Side-chain replacements in a minibinder against a methionine-tRNA ligase domain

The starting design is a 93-residue helical minibinder that lays its first and third helices against the tRNA-binding domain of Methanopyrus kandleri methionine-tRNA ligase. Every structure and effect on binding here is computed, not measured.

Target: EFNRLDLRVGKIKEAERVEGSDRLIKLRIDIGDRTVTAVAGLYPTYEPEELVGRKVVVLANIQPKEMFGVRSEAMILAVGDEPALLTIDESKREVEPGERIR

Starting design: SEREARIEALMKRLNELADQLSEQFESGDPDPERVERLERQMADVAKELIALGAGLLALAQIMHYAQIFGPGEDGYNFNKVAEEVIAAYLAAQ

The two are predicted to dock like this:
Amino acid sequence: EFNRLDLRVGKIKEAERVEGSDRLIKLRIDIGDRTVTAVAGLYPTYEPEELVGRKVVVLANIQPKEMFGVRSEAMILAVGDEPALLTIDESKREVEPGERIR
Amino acid sequence: SEREARIEALMKRLNELADQLSEQFESGDPDPERVERLERQMADVAKELIALGAGLLALAQIMHYAQIFGPGEDGYNFNKVAEEVIAAYLAAQ
Repeated sequence: EFNRLDLRVGKIKEAERVEGSDRLIKLRIDIGDRTVTAVAGLYPTYEPEELVGRKVVVLANIQPKEMFGVRSEAMILAVGDEPALLTIDESKREVEPGERIR
Repeated sequence: SEREARIEALMKRLNELADQLSEQFESGDPDPERVERLERQMADVAKELIALGAGLLALAQIMHYAQIFGPGEDGYNFNKVAEEVIAAYLAAQ
């Protein structure tokens, strides 16, 4: 069943707050073969500009959901209600957008 | 197969319930009784997906909704639904 989840490394290319929401940030994320939009309640824990360039864990095969005029087609993984983003420990090697989580 | 078709139908229904929940909050005047009923229906659909062996798919979708409908300053917290579904998944293992 785990193999049904399309979990990948993503690199955040753009981030901006969602108009109409106090907490949502819209992300454009490079997942290797394409760029996807994800929406998550990361504000104010994260400011949009600190997110750009960050490598994160992305689930790419969720059913898209529209909210506040923005379509979220992927989920970024985080921990807790004051969210802490999952990231990649690159101390041993650099990973590329699109590499699968195993 | 009939099982796979049922899973696909339930995943679609889960997302349709999430759309109705979105409409409640985007209206600016959510009805607490309707929100609670939608949450119950979403939890029930997710539990059925767990019983069909599609629990990780259901969890992934529920967690996506929790990031969107998560705790806000209005006091609403979809995370309680997510916690219920997580507990049901773990109990089924």

Helix 3 supplies most of the interface. Binder H64 sits against target I62, S72 and M75, Q67 hydrogen-bonds to the target backbone, and I68 and F69 lie on target K65 and M67. Helix 1 also reaches that lysine through A18, D19 and S22. Residues belong to the binder unless marked as the target's, and each design is built on the best so far, the parent.

Q41E+H64Q+F69Y, compared with the parent, produces equivalent predicted binding. Q64 keeps the hydrogen bond to target S72 but leaves target I62, while Y69 trades packing on target K65 and M67 for a backbone hydrogen bond to target R23. Position 41, in helix 2, makes no lasting contact either way. The binder shifts, and a new salt bridge from E4 to target R4 may help offset the losses. The parent stays.

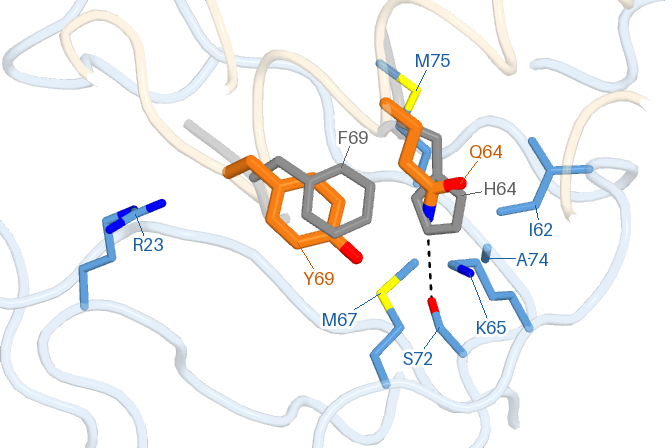
H64Q and F69Y near target I62, K65, M67 and S72, with old side chains gray, new ones orange and target residues blue. Throughout, dashed lines are the polar contacts of just the one model drawn; the discussion ignores those that don't recur across predictions.

Honestly, the Q67Y mutant looks like a step backward in the prediction, and it has no reliable placement. The parent's glutamine rests on target M75 and hydrogen-bonds to the backbone of target I76. A bulky, rigid tyrosine probably cannot reproduce that geometry.

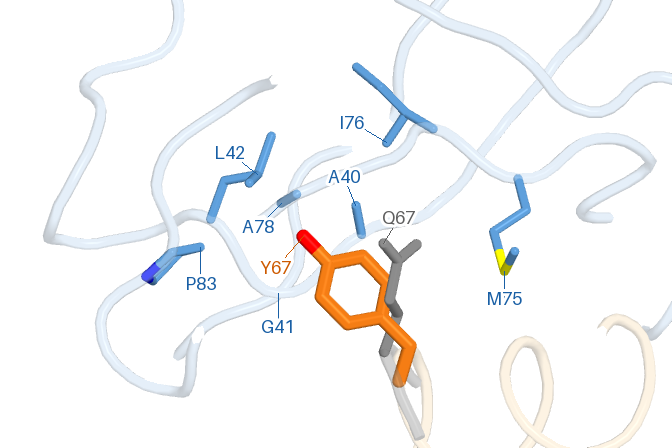
Q67Y beside target G41, M75 and I76.

With G53R installed, the design is predicted to be an equivalent binder, so glycine stays. This loop position only grazes target E1 and R4 with either residue, so the long arginine apparently finds nothing to hold.

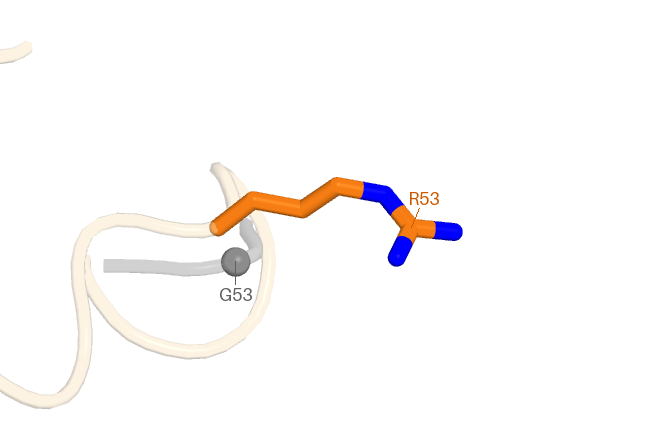
G53R, with no target residue close enough to draw.

Next is S22E+Q61W+P71N. Predicted verdict: loss. In the parent, S22 hydrogen-bonds to target K65, Q61 to the backbone of target Q63, and the loop residue P71 leans on target D81. The mutant's position is too uncertain to say which replacement does the harm.

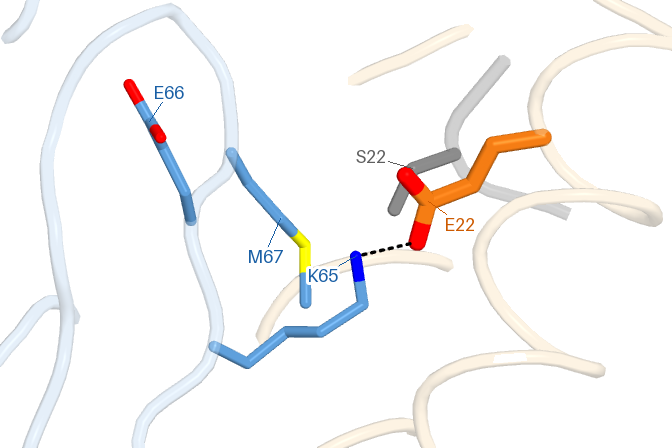
S22E near target K65, E66 and M67.

S22Y+G55N+N79Y gives looser predicted binding than the parent, with no dependable docking. It alters three hydrogen-bonding residues: S22 to target K65, the G55 backbone to target E1, and N79 in helix 4 to target D81. Tyrosines may be too large for these short polar links, though no replacement is isolated.

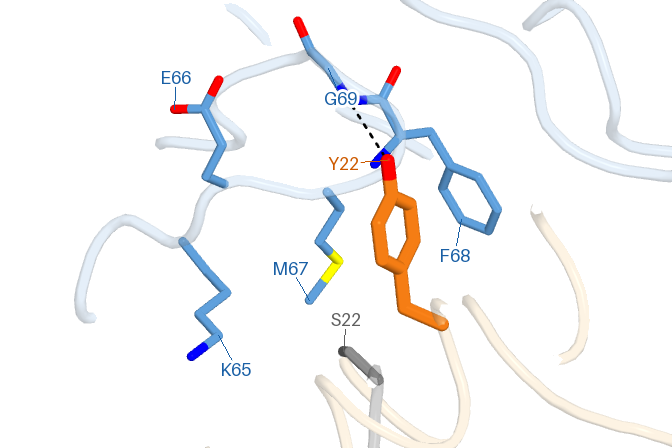
S22Y near target K65, M67 and F68.

The L56N+L57E mutant looks like a wash in the model and is dropped. These leucines near the start of helix 3 touch target E1 and R4. Afterward N56 only brushes target F2, while E57 packs against it and hydrogen-bonds to its backbone. This edge seems able to exchange nonpolar contacts for polar ones.

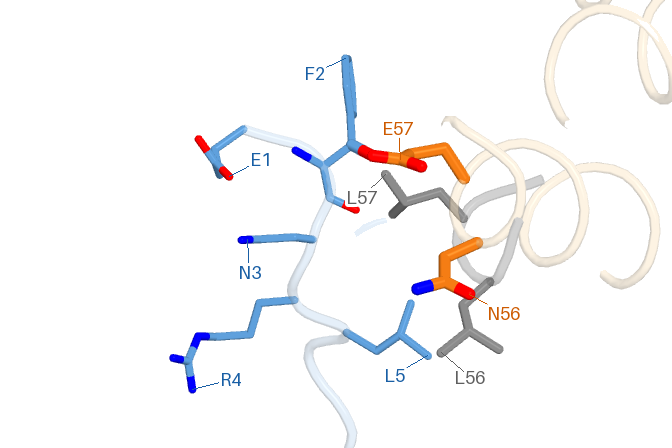
L56N and L57E beside target E1, F2 and R4.

With K12L+N79K installed, expect an equivalent binder, leaving the parent unchanged. L12 in helix 1 comes just within reach of target Q63. K79 loses the asparagine's hydrogen bond to target D81 and forms no salt bridge in return, so a nearby opposite charge does not guarantee a pair.

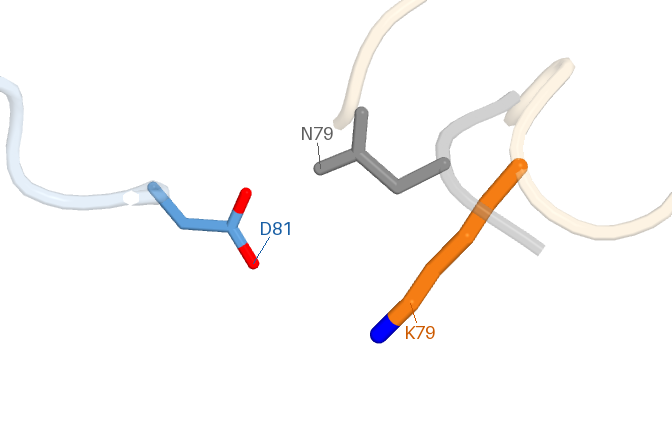
N79K beside target D81.

Now A60I+Q67W+F69W. Predicted verdict: probably a loss. All three enlarge helix 3 side chains facing the target: A60 lies near target L59 and I62, Q67 on target M75, and F69 on target K65 and M67. Crowding is plausible, but there is no trustworthy bound structure to confirm it.

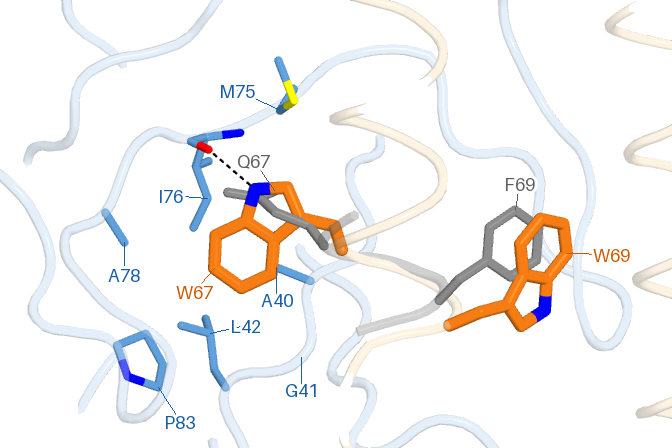
Q67W and F69W with target A40, G41, M75 and I76.

A18D, compared with the parent, produces slightly tighter predicted binding and is carried forward. The helix 1 alanine already touches target K65, and aspartate keeps that contact while adding a salt bridge. Meanwhile S22 loses its hydrogen bond to that lysine and E26 lets go of target M67 and F68, which may be why the gain is small.

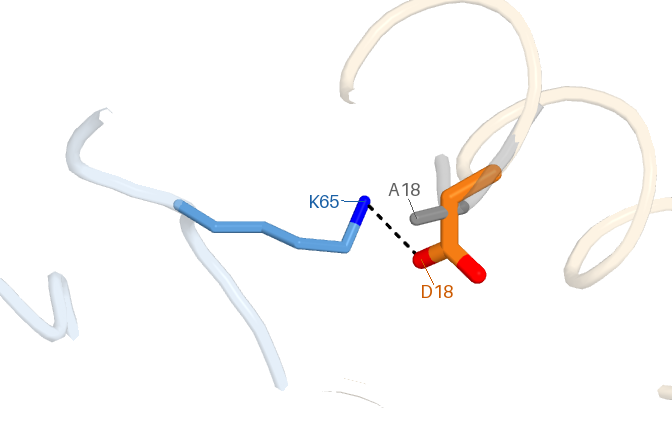
A18D beside target K65.

The N15Q+D18S mutant looks like an improvement in the prediction and becomes the parent. Q15 gives up the asparagine's hydrogen bond to the backbone of target P64. S18 replaces the salt bridge with side-chain and backbone hydrogen bonds to target K65, and the lost S22 and E26 contacts return. Perhaps a small neutral partner seats helix 1 better when D19 already supplies a charge, but the two replacements share the credit.

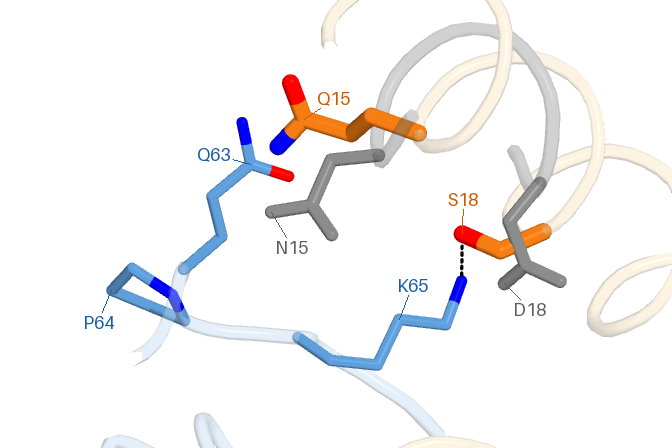
N15Q and D18S along target Q63, P64 and K65.

With M11F+L57F+N77D installed, the design is predicted to be a superior binder, and all three are kept. L57 only skims target N3 in this parent, whereas F57 lies against target R4 and L5. An aromatic face suits both arginine and leucine, making this the likeliest contributor, though it is not tested alone. F11, like the methionine, hardly reaches target Q63. Loop residue D77 swaps a hydrogen bond to target D81 for a close like charge, which does not explain a gain.

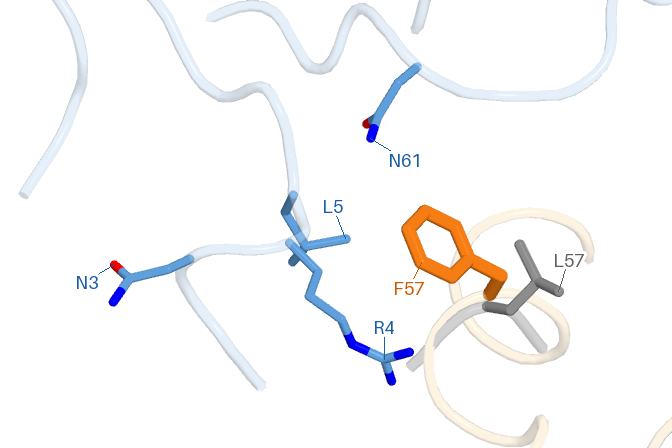
L57F beside target N3, R4 and L5.

Next is D19E+I68W. Predicted verdict: large loss. Glutamate keeps the charge but loses the salt bridge to target K65. W68 retains the isoleucine's contacts and spreads onto target L24, V39, E66 and S72, while S18 loses a hydrogen bond and packing at the lysine. The extra surface apparently cannot pay for disturbing helix 1.

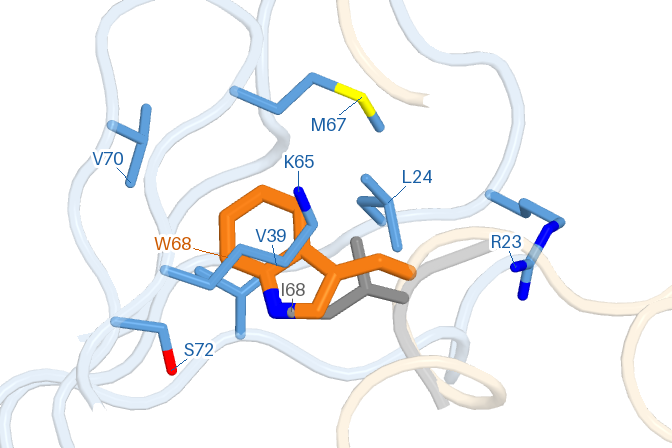
I68W among target L24, V39, K65 and M67.

S18E+I68D produces far looser predicted binding than the parent, and no convincing complex. It removes the serine that hydrogen-bonds to target K65 and puts a carboxylate where isoleucine covers target K65 and M67. Stripping water from a charge there is probably costly, and the longer E18 may also fit poorly.

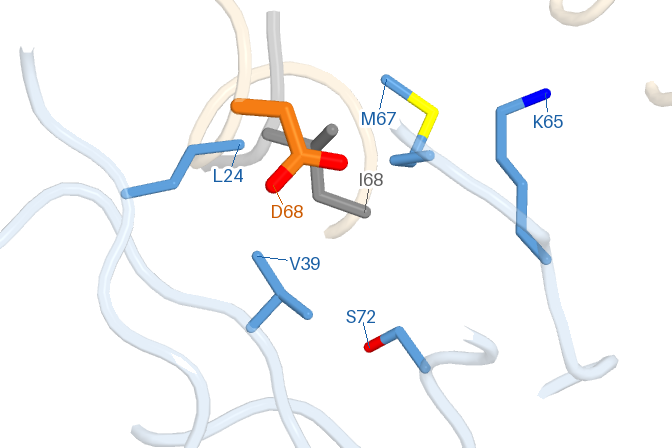
I68D near target V39, K65 and M67.

Honestly, the F57L+Q61W mutant looks like a big step backward in the model, which cannot place it with confidence. It removes both the ring on target R4 and L5 and the amide bonded to the backbone of target Q63. Both designs containing Q61W fare worse, which makes it a suspect without isolating it.

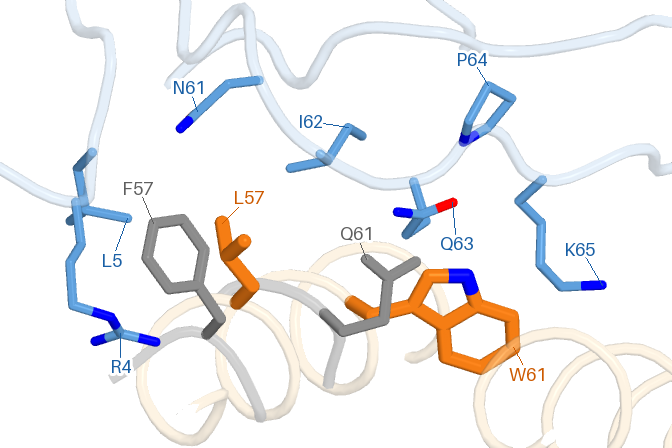
F57L and Q61W near target R4, L5 and Q63.

With Q15E+F25L+H64W installed, expect a far inferior binder, again without a settled placement. In the parent, Q15 now rests on target Q63, and F25 only lightly meets target M67 and F68. H64 is tucked among target I62, S72 and M75, so an oversized tryptophan there is my best guess at the cause.

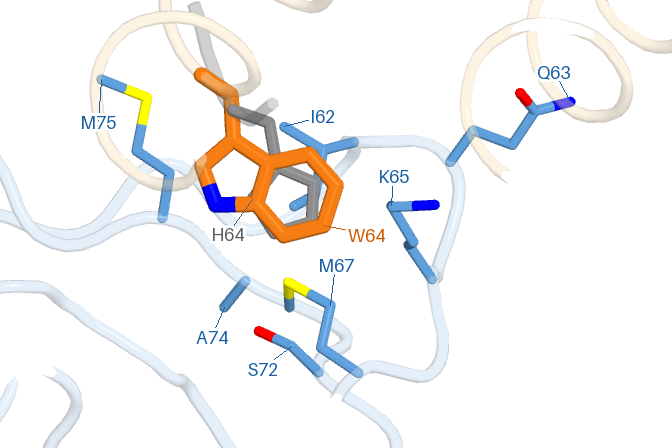
H64W among target I62, S72 and M75.

Now A5K+H64Q+I68F. Predicted verdict: loss. Position 5 in helix 1 stays off the interface. Q64 still touches target I62 but loses target S72 and M75, while F68 adds target L24, V39 and S72. Once more, a larger residue at 68 gains contacts without the design improving.

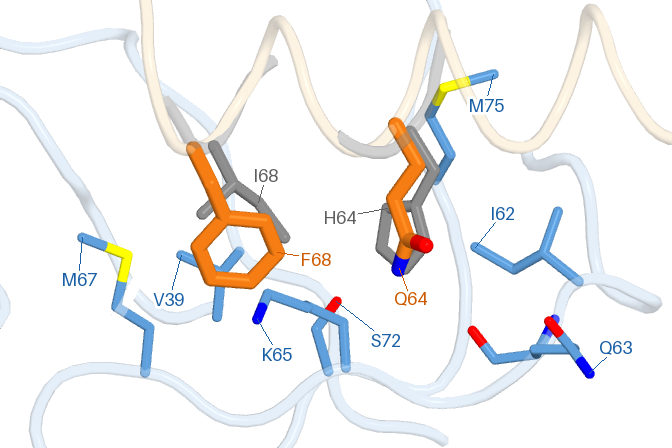
H64Q and I68F near target V39, I62, S72 and M75.

F25A+P71Y, compared with the parent, produces equivalent predicted binding and is not kept. Position 25 remains marginal even without its ring. Y71 still leans on target D81 but loses the backbone hydrogen bond to target R23, as do Q67 and I68. A new salt bridge from E73 to that arginine may compensate.

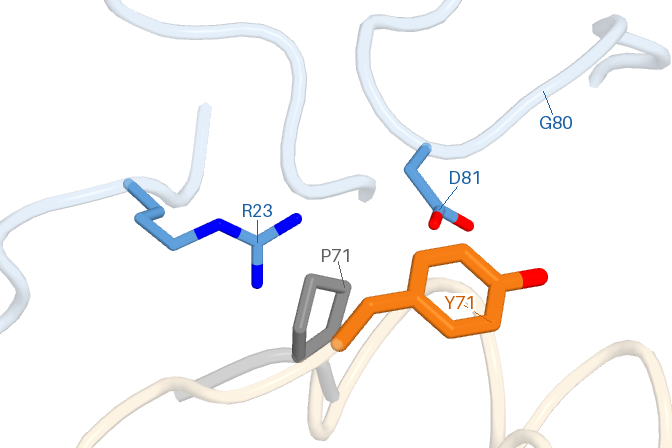
P71Y beside target R23 and D81.

The single H64Q mutant looks like a large step backward in the prediction. Glutamine keeps the hydrogen bond to target S72 and the contact with target I62, but comes off target M75. So does M63, and Q67 loses its backbone bond to target G41. The flat histidine ring probably helps seat helix 3 in this arrangement. Q41E+H64Q+F69Y may tolerate its removal because that design has a different background and a shifted pose.

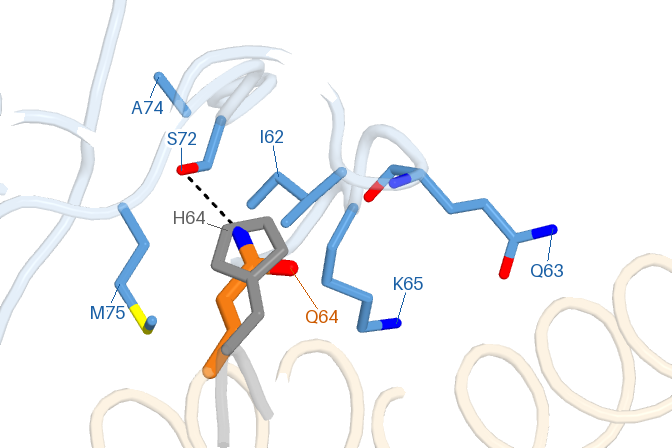
H64Q among target I62, S72 and M75.

With Q15N+H64Q+F69Y installed, the design is predicted to be a far inferior binder, and its docking is uncertain. Besides removing the histidine, it shortens the side chain on target Q63 and adds a hydroxyl to the ring on target K65 and M67. The same helix 3 pair appears in a neutral variant of the starting design, so tolerance need not transfer between backgrounds.

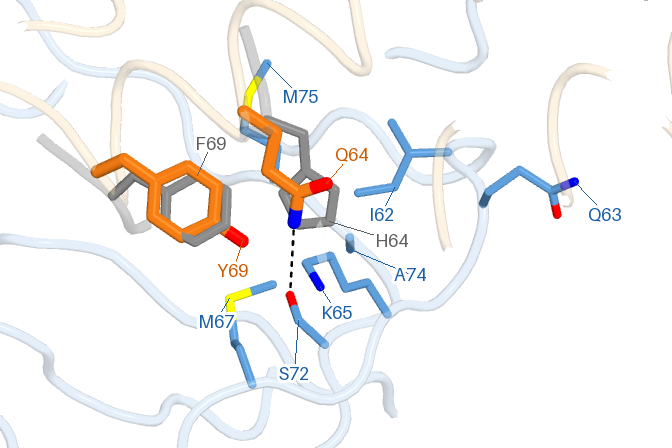
H64Q and F69Y near target I62, K65, M67 and M75.

The best design overall is the start plus M11F+N15Q+A18S+L57F+N77D. It is predicted to bind far better than the start, with moderate confidence in the modelled interface.

Final design: SEREARIEALFKRLQELSDQLSEQFESGDPDPERVERLERQMADVAKELIALGAGLFALAQIMHYAQIFGPGEDGYDFNKVAEEVIAAYLAAQ

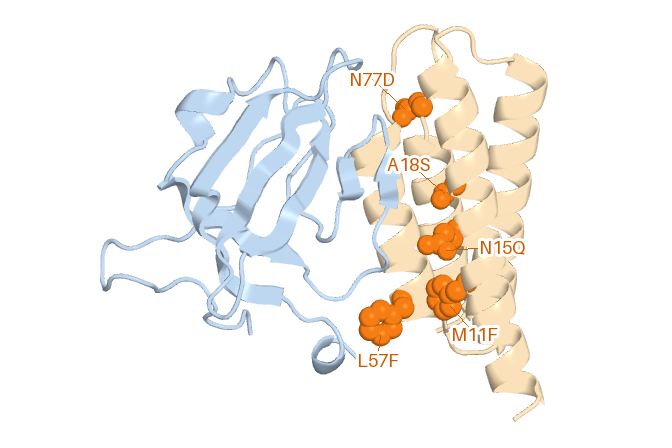
The final complex, with the target pale blue, the binder pale orange and side chains that differ from the start as orange spheres.

The predictions favor a closely fitted helix 3: histidine at 64 against target I62, S72 and M75, glutamines at 61 and 67 to hydrogen-bond with the target backbone, and nonpolar I68 and F69 over target K65 and M67. On helix 1 they favor short polar side chains around that lysine, with serines at 18 and 22 and aspartate at 19. Phenylalanine at 57 appears to suit target R4 and L5, while the replacements tried at 12, 53 and 56 come in designs that change little.

They disfavor tyrosine at 67 and, in the final arrangement, glutamine at 64. On the less direct evidence of combined replacements, also avoid extra bulk at 22, 61, 64 and 68, a longer acid at 19, and a negative charge at 68.